The target was a DUF4274 domain-containing protein from Erythrobacter sp. SG61-1L.

Target sequence: MSAAAFALTGTSAAAADNLDCMSRPFEAGDQEVVDGFVRDFDLVEWSVTGGGEVLADVMNARADMCAIEFGWSDEAGTDAFLWLIGGFLEQGLKANAPISAEEIGRLEASFAAADEARLLRSMGPQIDPDFYGTAEPSDDDLIYLGGLLENSGVAATDENATFTGALLAARLTRIHWARVFAKN

Starting minibinder, 67 residues: MDYLLKIAIKLIKNFGKRKGIPEEFVDSVIEFMETGKISSSSKLGIFFMFFFVFRDDFKEFLKKRKK

Co-folded model of the target and the binder:
């Protein structure tokens, strides 16, 4: 009784599942590539060079493997890839942060206490303009976003503001693309 | 599947929408990307370049707070 109903319900949901496949342990050589990216991450340098072909190949092969194993649509595979790269960005940013682990913890607590829907509406146009539209953040939105840094007690230097914005963007990227993935 | 190409195309399309670039010009850039052999490093570079836009929002906040 329950198995048949579950199967029919699962089919009607038609949504992609098993996003965790993307984060399965990599084989040792590939894990070294991922670990190297995280360890050596520099957002400015990588925006110019793109990192290396090896990382791109590792990520693409993982998305292909997961898409084949779990029957993901091309759109779901793309969403999963964006989720994965958001996670690597978050890890790389934290590993190379200009502030202490304790200060990062305070920023993360500030993010978690914030109005998530407002964060997504404010930063979403740069994450997924097809979903959130293309409007620039309002002055009130910028004040709200800046309040996250101020409320954390982390010093509001240019360097720390840059890091905070990047870390929040990586976090929201993971949240958004996990949700869009689940709808495919 | 070349997920990186698909992502790069999506980012170029979104950039065009945001900046009000006519769709025919955006389509020409996309056609070049699809027919040219763009390296995986270049596709990642495009992603990271567009990711920098979020960083700029927080820099803009600091400028407004200092006024």

All structures and binding outcomes described here came from computational prediction, not from measurement.

## Step 1: Lys6→Arg

Lys6, in the binder's first helix, only grazed the target's Asp74, Glu75 and Thr78. Replacing it with arginine was computed to be favorable, and the variant became the working design.

Arg6 lay against Asp74 and hydrogen-bonded to Thr78. Arginine reaches slightly farther than lysine and spreads its positive charge over a flat group with several hydrogen bond donors, which probably suited this acidic, polar patch.

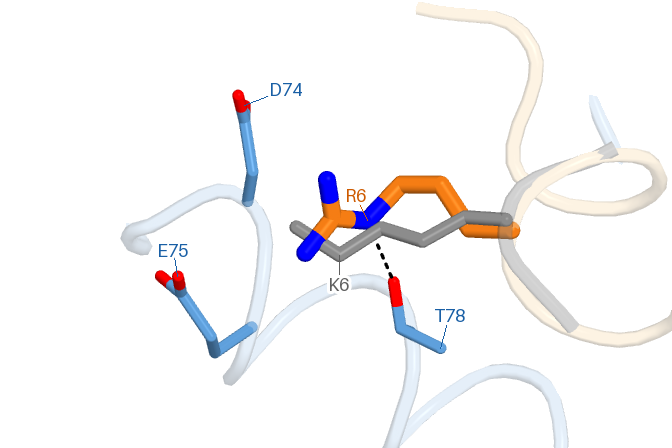
Lys6→Arg beside the target's Asp74, Glu75 and Thr78, with the old side chain in gray, the new one in orange and target residues in blue. Each close-up shows one of several predicted models, with close polar atoms joined by dashes; the description keeps to bonds found in a majority of the models.

## Step 2: Asn14→Leu

Farther along the same helix, Asn14 rested against Pro129 in a target loop. The leucine variant ranked lower than the working design and was dropped.

Leu14 kept the proline contact, and the binder's Ser41 gained a hydrogen bond to the backbone of target Gly52. Neither explains the decline. Possibly a polar amide suited the neighboring loop backbone better than a side chain unable to form hydrogen bonds.

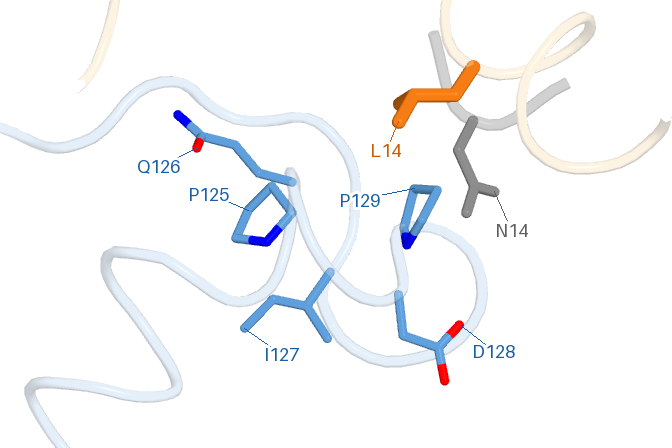
Asn14→Leu beside the target stretch from Pro125 to Pro129.

## Step 3: Tyr3→Leu

The binder's Tyr3 sat among the target's Asn60, Ala63, Asp64, Gly77, Thr78 and Phe81, with a backbone hydrogen bond to Asn60. Leucine here was predicted to be severely damaging, so tyrosine stayed.

The variant could not be placed on the target with confidence, leaving no contacts to interpret. The small alanine and glycine residues probably leave a recess between target helices that tyrosine fits and the shorter, branched leucine does not.

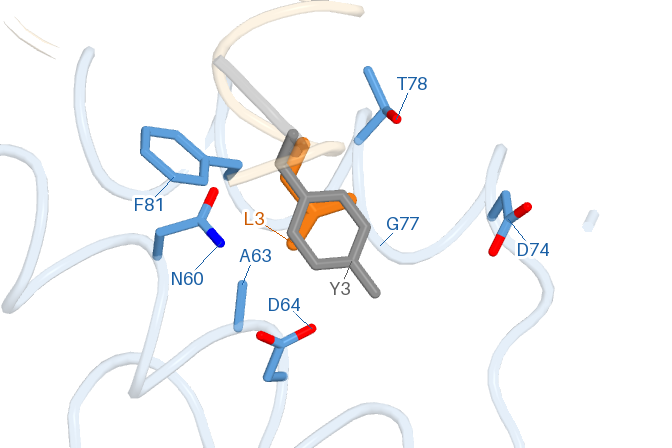
Tyr3→Leu, overlaid on the earlier pose, among the target's Asn60, Ala63, Asp64, Gly77, Thr78 and Phe81.

## Step 4: Ser40→Arg

Ser40, in the binder's third helix, made a backbone hydrogen bond to target Glu53. With arginine in its place the design scored about level with the working design, which was left unchanged.

Arg40 preserved that bond, formed a salt bridge with target Asp57 and touched Asn60. The added contacts brought no predicted benefit, perhaps because an exposed ion pair barely repays the cost of shedding water and ordering a long side chain.

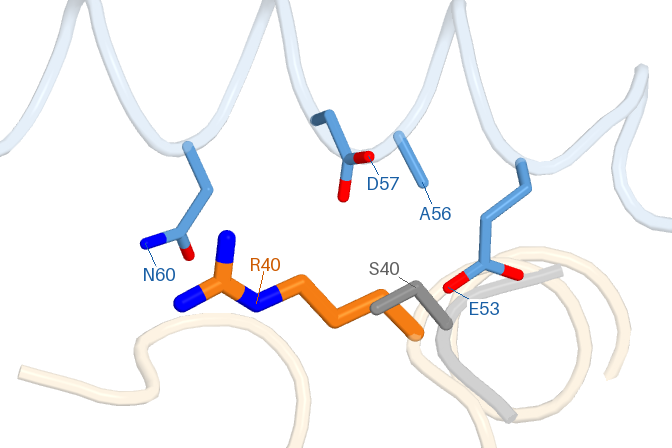
Ser40→Arg near the target's Glu53, Ala56, Asp57 and Asn60.

## Step 5: Tyr3→Phe

This replacement removed only the hydroxyl from the binder's Tyr3, the residue lodged between the target's Asn60 to Asp64 and Gly77 to Phe81 segments. It ranked far lower and was discarded.

As with leucine, no reliable binding mode emerged, so an aromatic ring alone was evidently not enough. The hydroxyl may supply reach or polarity that both substitutes lack, although the hydrogen bond seen for Tyr3 involved backbone and did not account for this sensitivity.

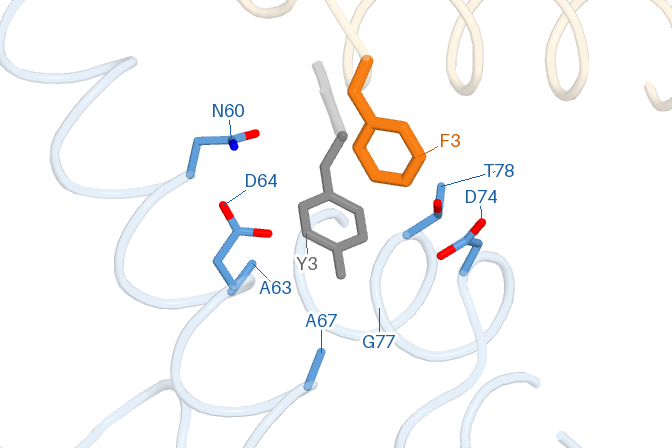
Tyr3→Phe, overlaid on the earlier pose, near the target's Asn60, Ala63, Asp64, Ala67, Asp74, Gly77 and Thr78.

## Step 6: Phe61→Ala

Late in the binder's third helix, Phe61 leaned on the target's Leu142 and Leu145. Cutting it back to alanine was predicted to be harmless, but offered no gain and was not adopted.

Ala61 still reached both leucines, and the binder's Arg18 picked up a salt bridge with target Glu136. Either the ring contributed little at this stage or the new ion pair offset its loss.

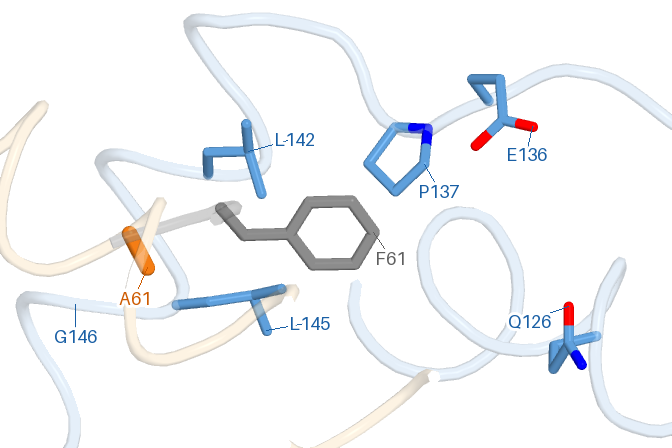
Phe61→Ala with the target's Gln126, Glu136, Pro137, Leu142, Leu145 and Gly146.

## Step 7: Arg6→Asp

The binder's Arg6, which contacted target Asp74 and hydrogen-bonded to Thr78, was exchanged for aspartate. The charge reversal was computed to be strongly unfavorable, and arginine was retained.

The prediction no longer settled on a dependable complex. A short, negative side chain facing the target's Asp74 and Glu75 would probably be repelled, which fits the order seen here: arginine, then lysine, with aspartate far behind.

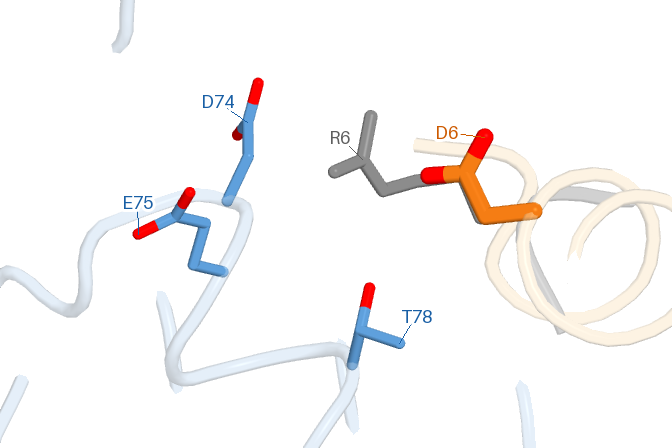
Arg6→Asp facing the target's Asp74, Glu75 and Thr78.

## Step 8: Gly45→Ala

Gly45, in the binder's third helix, had only marginal contact with the target's Trp46, Ser47 and Gly50. Alanine was predicted to be tolerated, with essentially no change, and the working design kept its glycine.

Ala45 brushed the same residues along with Val48 and Thr49, while the binder's Phe48 gained contact with target Phe41. There seemed to be room for a methyl group, but little for it to grip.

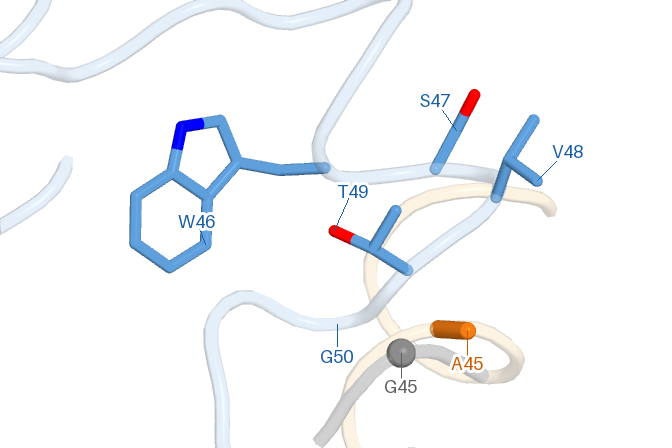
Gly45→Ala alongside the target stretch from Trp46 to Gly50.

## Step 9: Asp2→Thr

Asp2, just ahead of the binder's first helix, made only glancing contact with target Asn60. The threonine variant scored far below the working design and was set aside.

Its position on the target was uncertain, and the loss of so light a contact does not explain that. Aspartate often stabilizes the start of a helix, so it may have helped position the neighboring Tyr3.

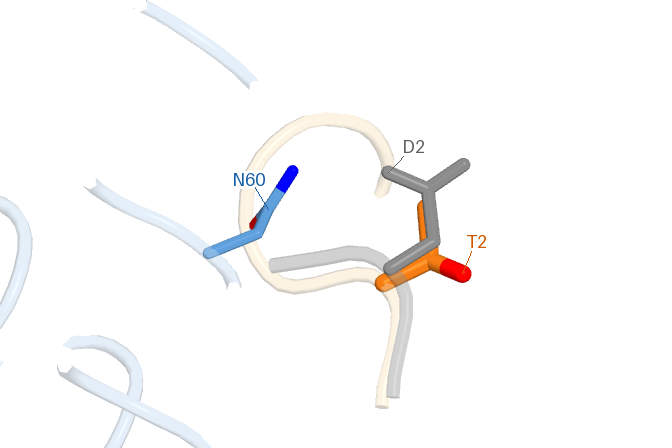
Asp2→Thr next to the target's Asn60.

## Step 10: Lys63→Met

Near the end of the binder's third helix, Lys63 had no consistent contact with the target. Methionine was predicted to be highly advantageous, and this variant took over as the working design, carrying Arg6 with it.

Met63 settled against target Ala161, and nearby contacts rearranged. The binder's Phe58 left the target's Leu145 and Thr164 for Gln126 and Ile127, binder Asp57 came against Gln126, and binder Phe54 lost target Ala169. A flexible, uncharged side chain probably suited the small nonpolar surface, though the size of the gain may also reflect a reseating of the helix.

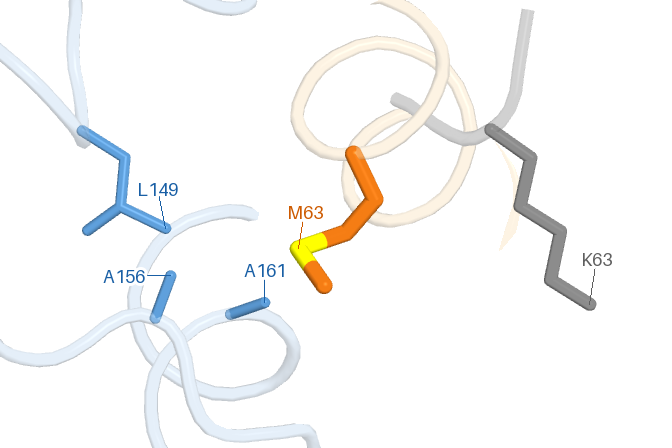
Lys63→Met, with the old binder overlaid on the new pose, near the target's Leu149, Ala156 and Ala161.

## Step 11: Asp2→Asn

The binder's Asp2, still only skimming target Asn60, was changed to its similarly shaped, neutral counterpart, asparagine. This was predicted to be very harmful, and Asp2 remained.

Asn2 skimmed Asn60 just as lightly, but the binder's Tyr3 lost its packing against that residue. Threonine and asparagine can both cap a helix, so their shared shortcoming may have been the missing negative charge, which favors a helix's amino end. The direct contacts left the size of the effect unexplained.

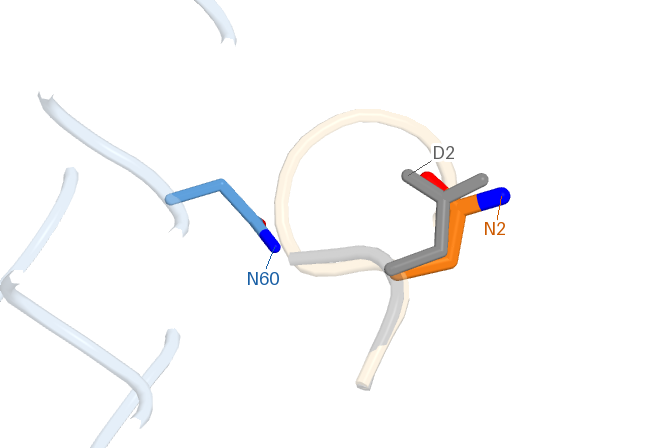
Asp2→Asn next to the target's Asn60.

## Step 12: Phe51→Leu

Midway along the binder's third helix, Phe51 occupied a hydrophobic pocket formed by the target's Leu43, Leu89, Ala166, Ala169 and Ala170. The leucine variant ranked much lower and was not kept.

Leu51 reached the leucines but none of the alanines. Contacts also shifted elsewhere: the binder's Arg55 gained target Leu43, for example, while binder Asn14 lost a hydrogen bond to the backbone of target Ile127. The pocket probably needed the full ring to span it.

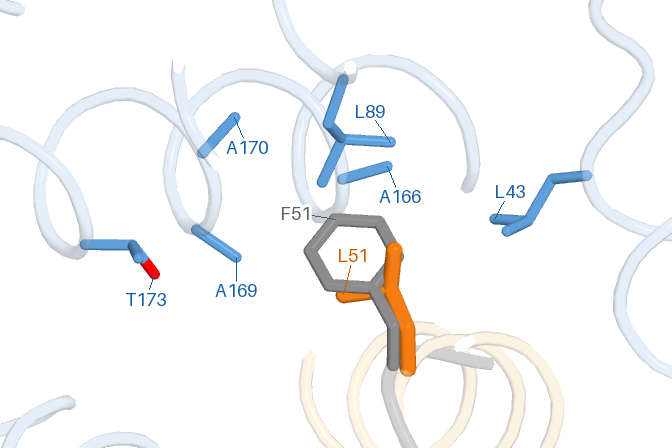
Phe51→Leu among the target's Leu43, Leu89, Ala166, Ala169, Ala170 and Thr173.

## Step 13: Phe51→Lys

The same binder phenylalanine, enclosed by the target's Leu43, Leu89, Ala166, Ala169 and Ala170, was next replaced with lysine. The result was computed to be very unfavorable, and Phe51 stayed.

No trustworthy arrangement of the complex was found. Like leucine, lysine lacks the broad ring, and it would also bury a charge among nonpolar side chains that cannot compensate it.

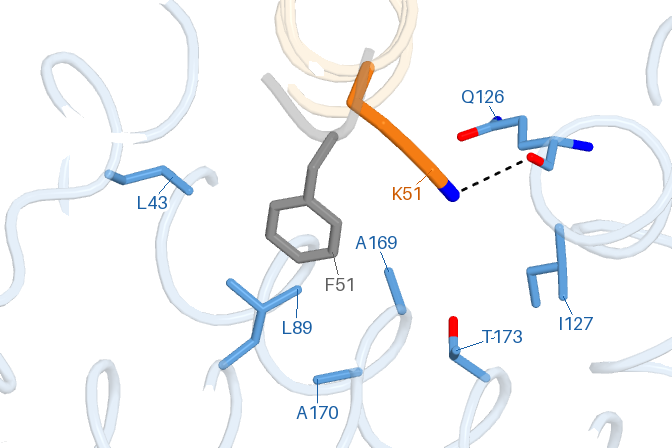
Phe51→Lys with the target's Leu43, Leu89, Gln126, Ile127, Ala169, Ala170 and Thr173.

## Step 14: Lys17→Arg

Lys17, in the binder's first helix, formed a salt bridge with target Asp130 and lay against Pro129 and Thr134. Arginine scored neither appreciably above nor below it, so the lysine was left in place.

Arg17 kept these contacts and added a hydrogen bond to the Pro129 backbone. Elsewhere, the binder's Arg65 gained contact with target Gly146 and a salt bridge with Glu150. Lysine presumably already supplied the charge and reach that this site could use.

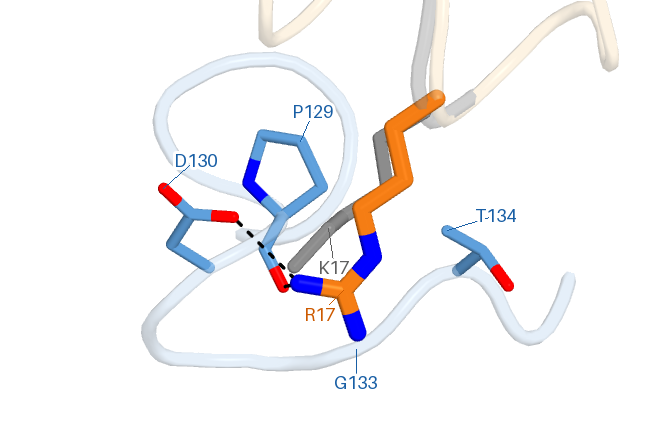
Lys17→Arg by the target's Pro129, Asp130, Gly133 and Thr134.

## Step 15: Ile7→Trp

Ile7, also in the binder's first helix, nestled against the target's Phe81 and Leu82. Tryptophan was predicted to be badly damaging and was rejected.

Trp7 touched the same residues, but the surrounding interface loosened. The binder's Tyr3 lost target Thr78, binder Phe47 lost Leu82, and binder Ser41 lost its backbone hydrogen bond to Glu53, although binder Leu44 gained target Gly52. The bulky indole probably propped the surfaces apart.

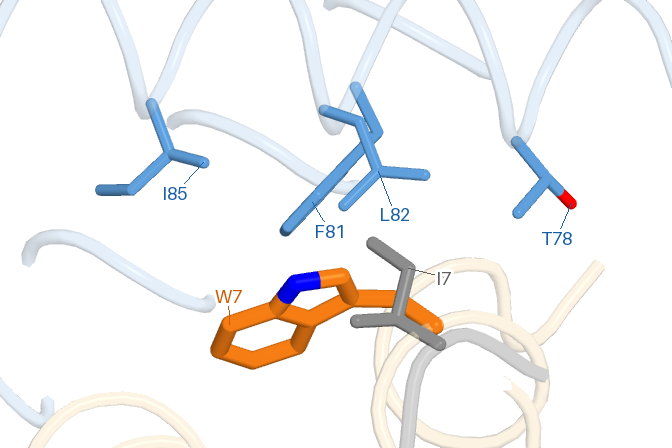
Ile7→Trp against the target's Thr78, Phe81, Leu82 and Ile85.

## Step 16: Leu62→Arg

The binder's Leu62, beside Met63, made contact with the target's Leu148 and Thr164. With arginine there, the design scored far below the working design, which kept its leucine.

The variant had no credible docked position. A long, charged side chain was probably hard to accommodate on a largely nonpolar patch that leucine had covered.

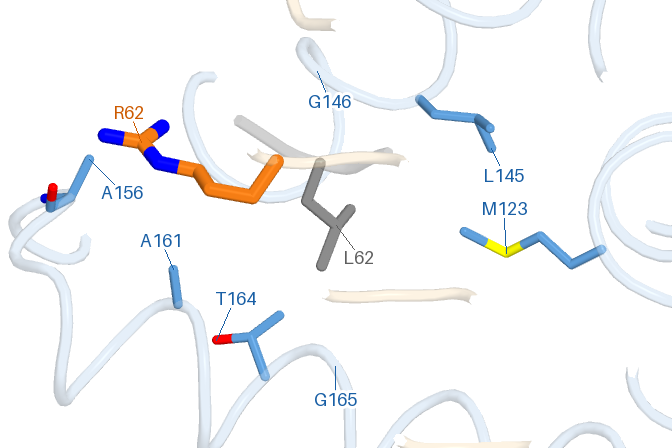
Leu62→Arg, overlaid on the earlier pose, near the target's Met123, Leu145, Gly146, Ala156, Ala161, Thr164 and Gly165.

## Step 17: Phe54→Leu

About a helical turn beyond the binder's Phe51, Phe54 rested on the target's Gln126 and Ile127. Leucine was predicted to be helpful here and was carried into the working design.

Leu54 held both contacts and reached target Ala169, which Phe54 had lost in step 10, while the binder's Arg55 gained target Leu43. The smaller side chain may have let the helix sit more snugly, so the exchange that seemed to underfill the pocket at position 51 suited this neighboring site.

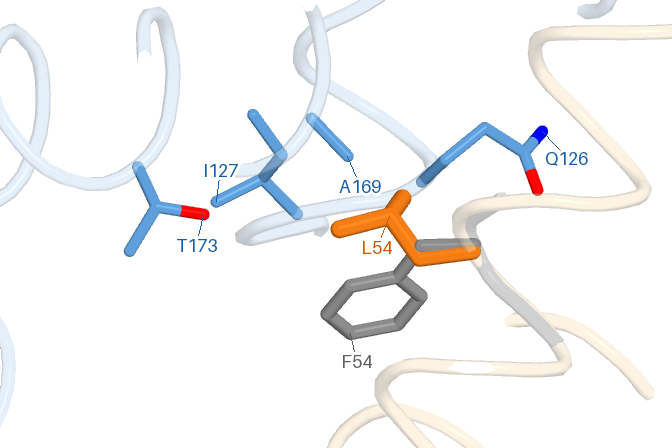
Phe54→Leu with the target's Gln126, Ile127, Ala169 and Thr173.

## The resulting design

The best design overall combined Lys6→Arg, Lys63→Met and Phe54→Leu. It ranked far higher than the starting minibinder, and its interface was predicted with confidence.

Final sequence: MDYLLRIAIKLIKNFGKRKGIPEEFVDSVIEFMETGKISSSSKLGIFFMFFFVLRDDFKEFLMKRKK

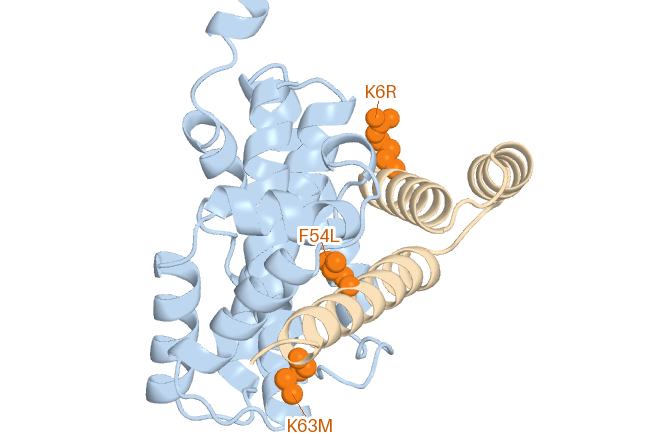
The whole final complex, with the target in pale blue, the binder in pale orange and the side chains that differ from the start as orange spheres.

Against this target, the predictions favored a well-fitted hydrophobic face on the binder's third helix. That meant phenylalanine at position 51 for the pocket by target Leu89 and Ala169, the smaller leucine at 54, and nonpolar side chains at 62 and 63, facing the target's Leu148 and Ala161. The binder's Phe47, Phe48, Phe52 and Phe58 also lined this face but were never varied.

At the binder's amino end, the predictions favored aspartate at position 2, tyrosine at 3, arginine at 6 for the target's Asp74 and Glu75, a modestly sized hydrophobic residue at 7 and polar asparagine at 14. Binder positions 17, 40, 45 and 61 accepted the replacements tried, and extra polar contacts did not by themselves improve the ranking.

The predictions argued against a positive charge at binder position 51 or 62, a negative one at 6, excess bulk at 7 and a smaller side chain at 51. They also disfavored even conservative replacements of Asp2 or Tyr3.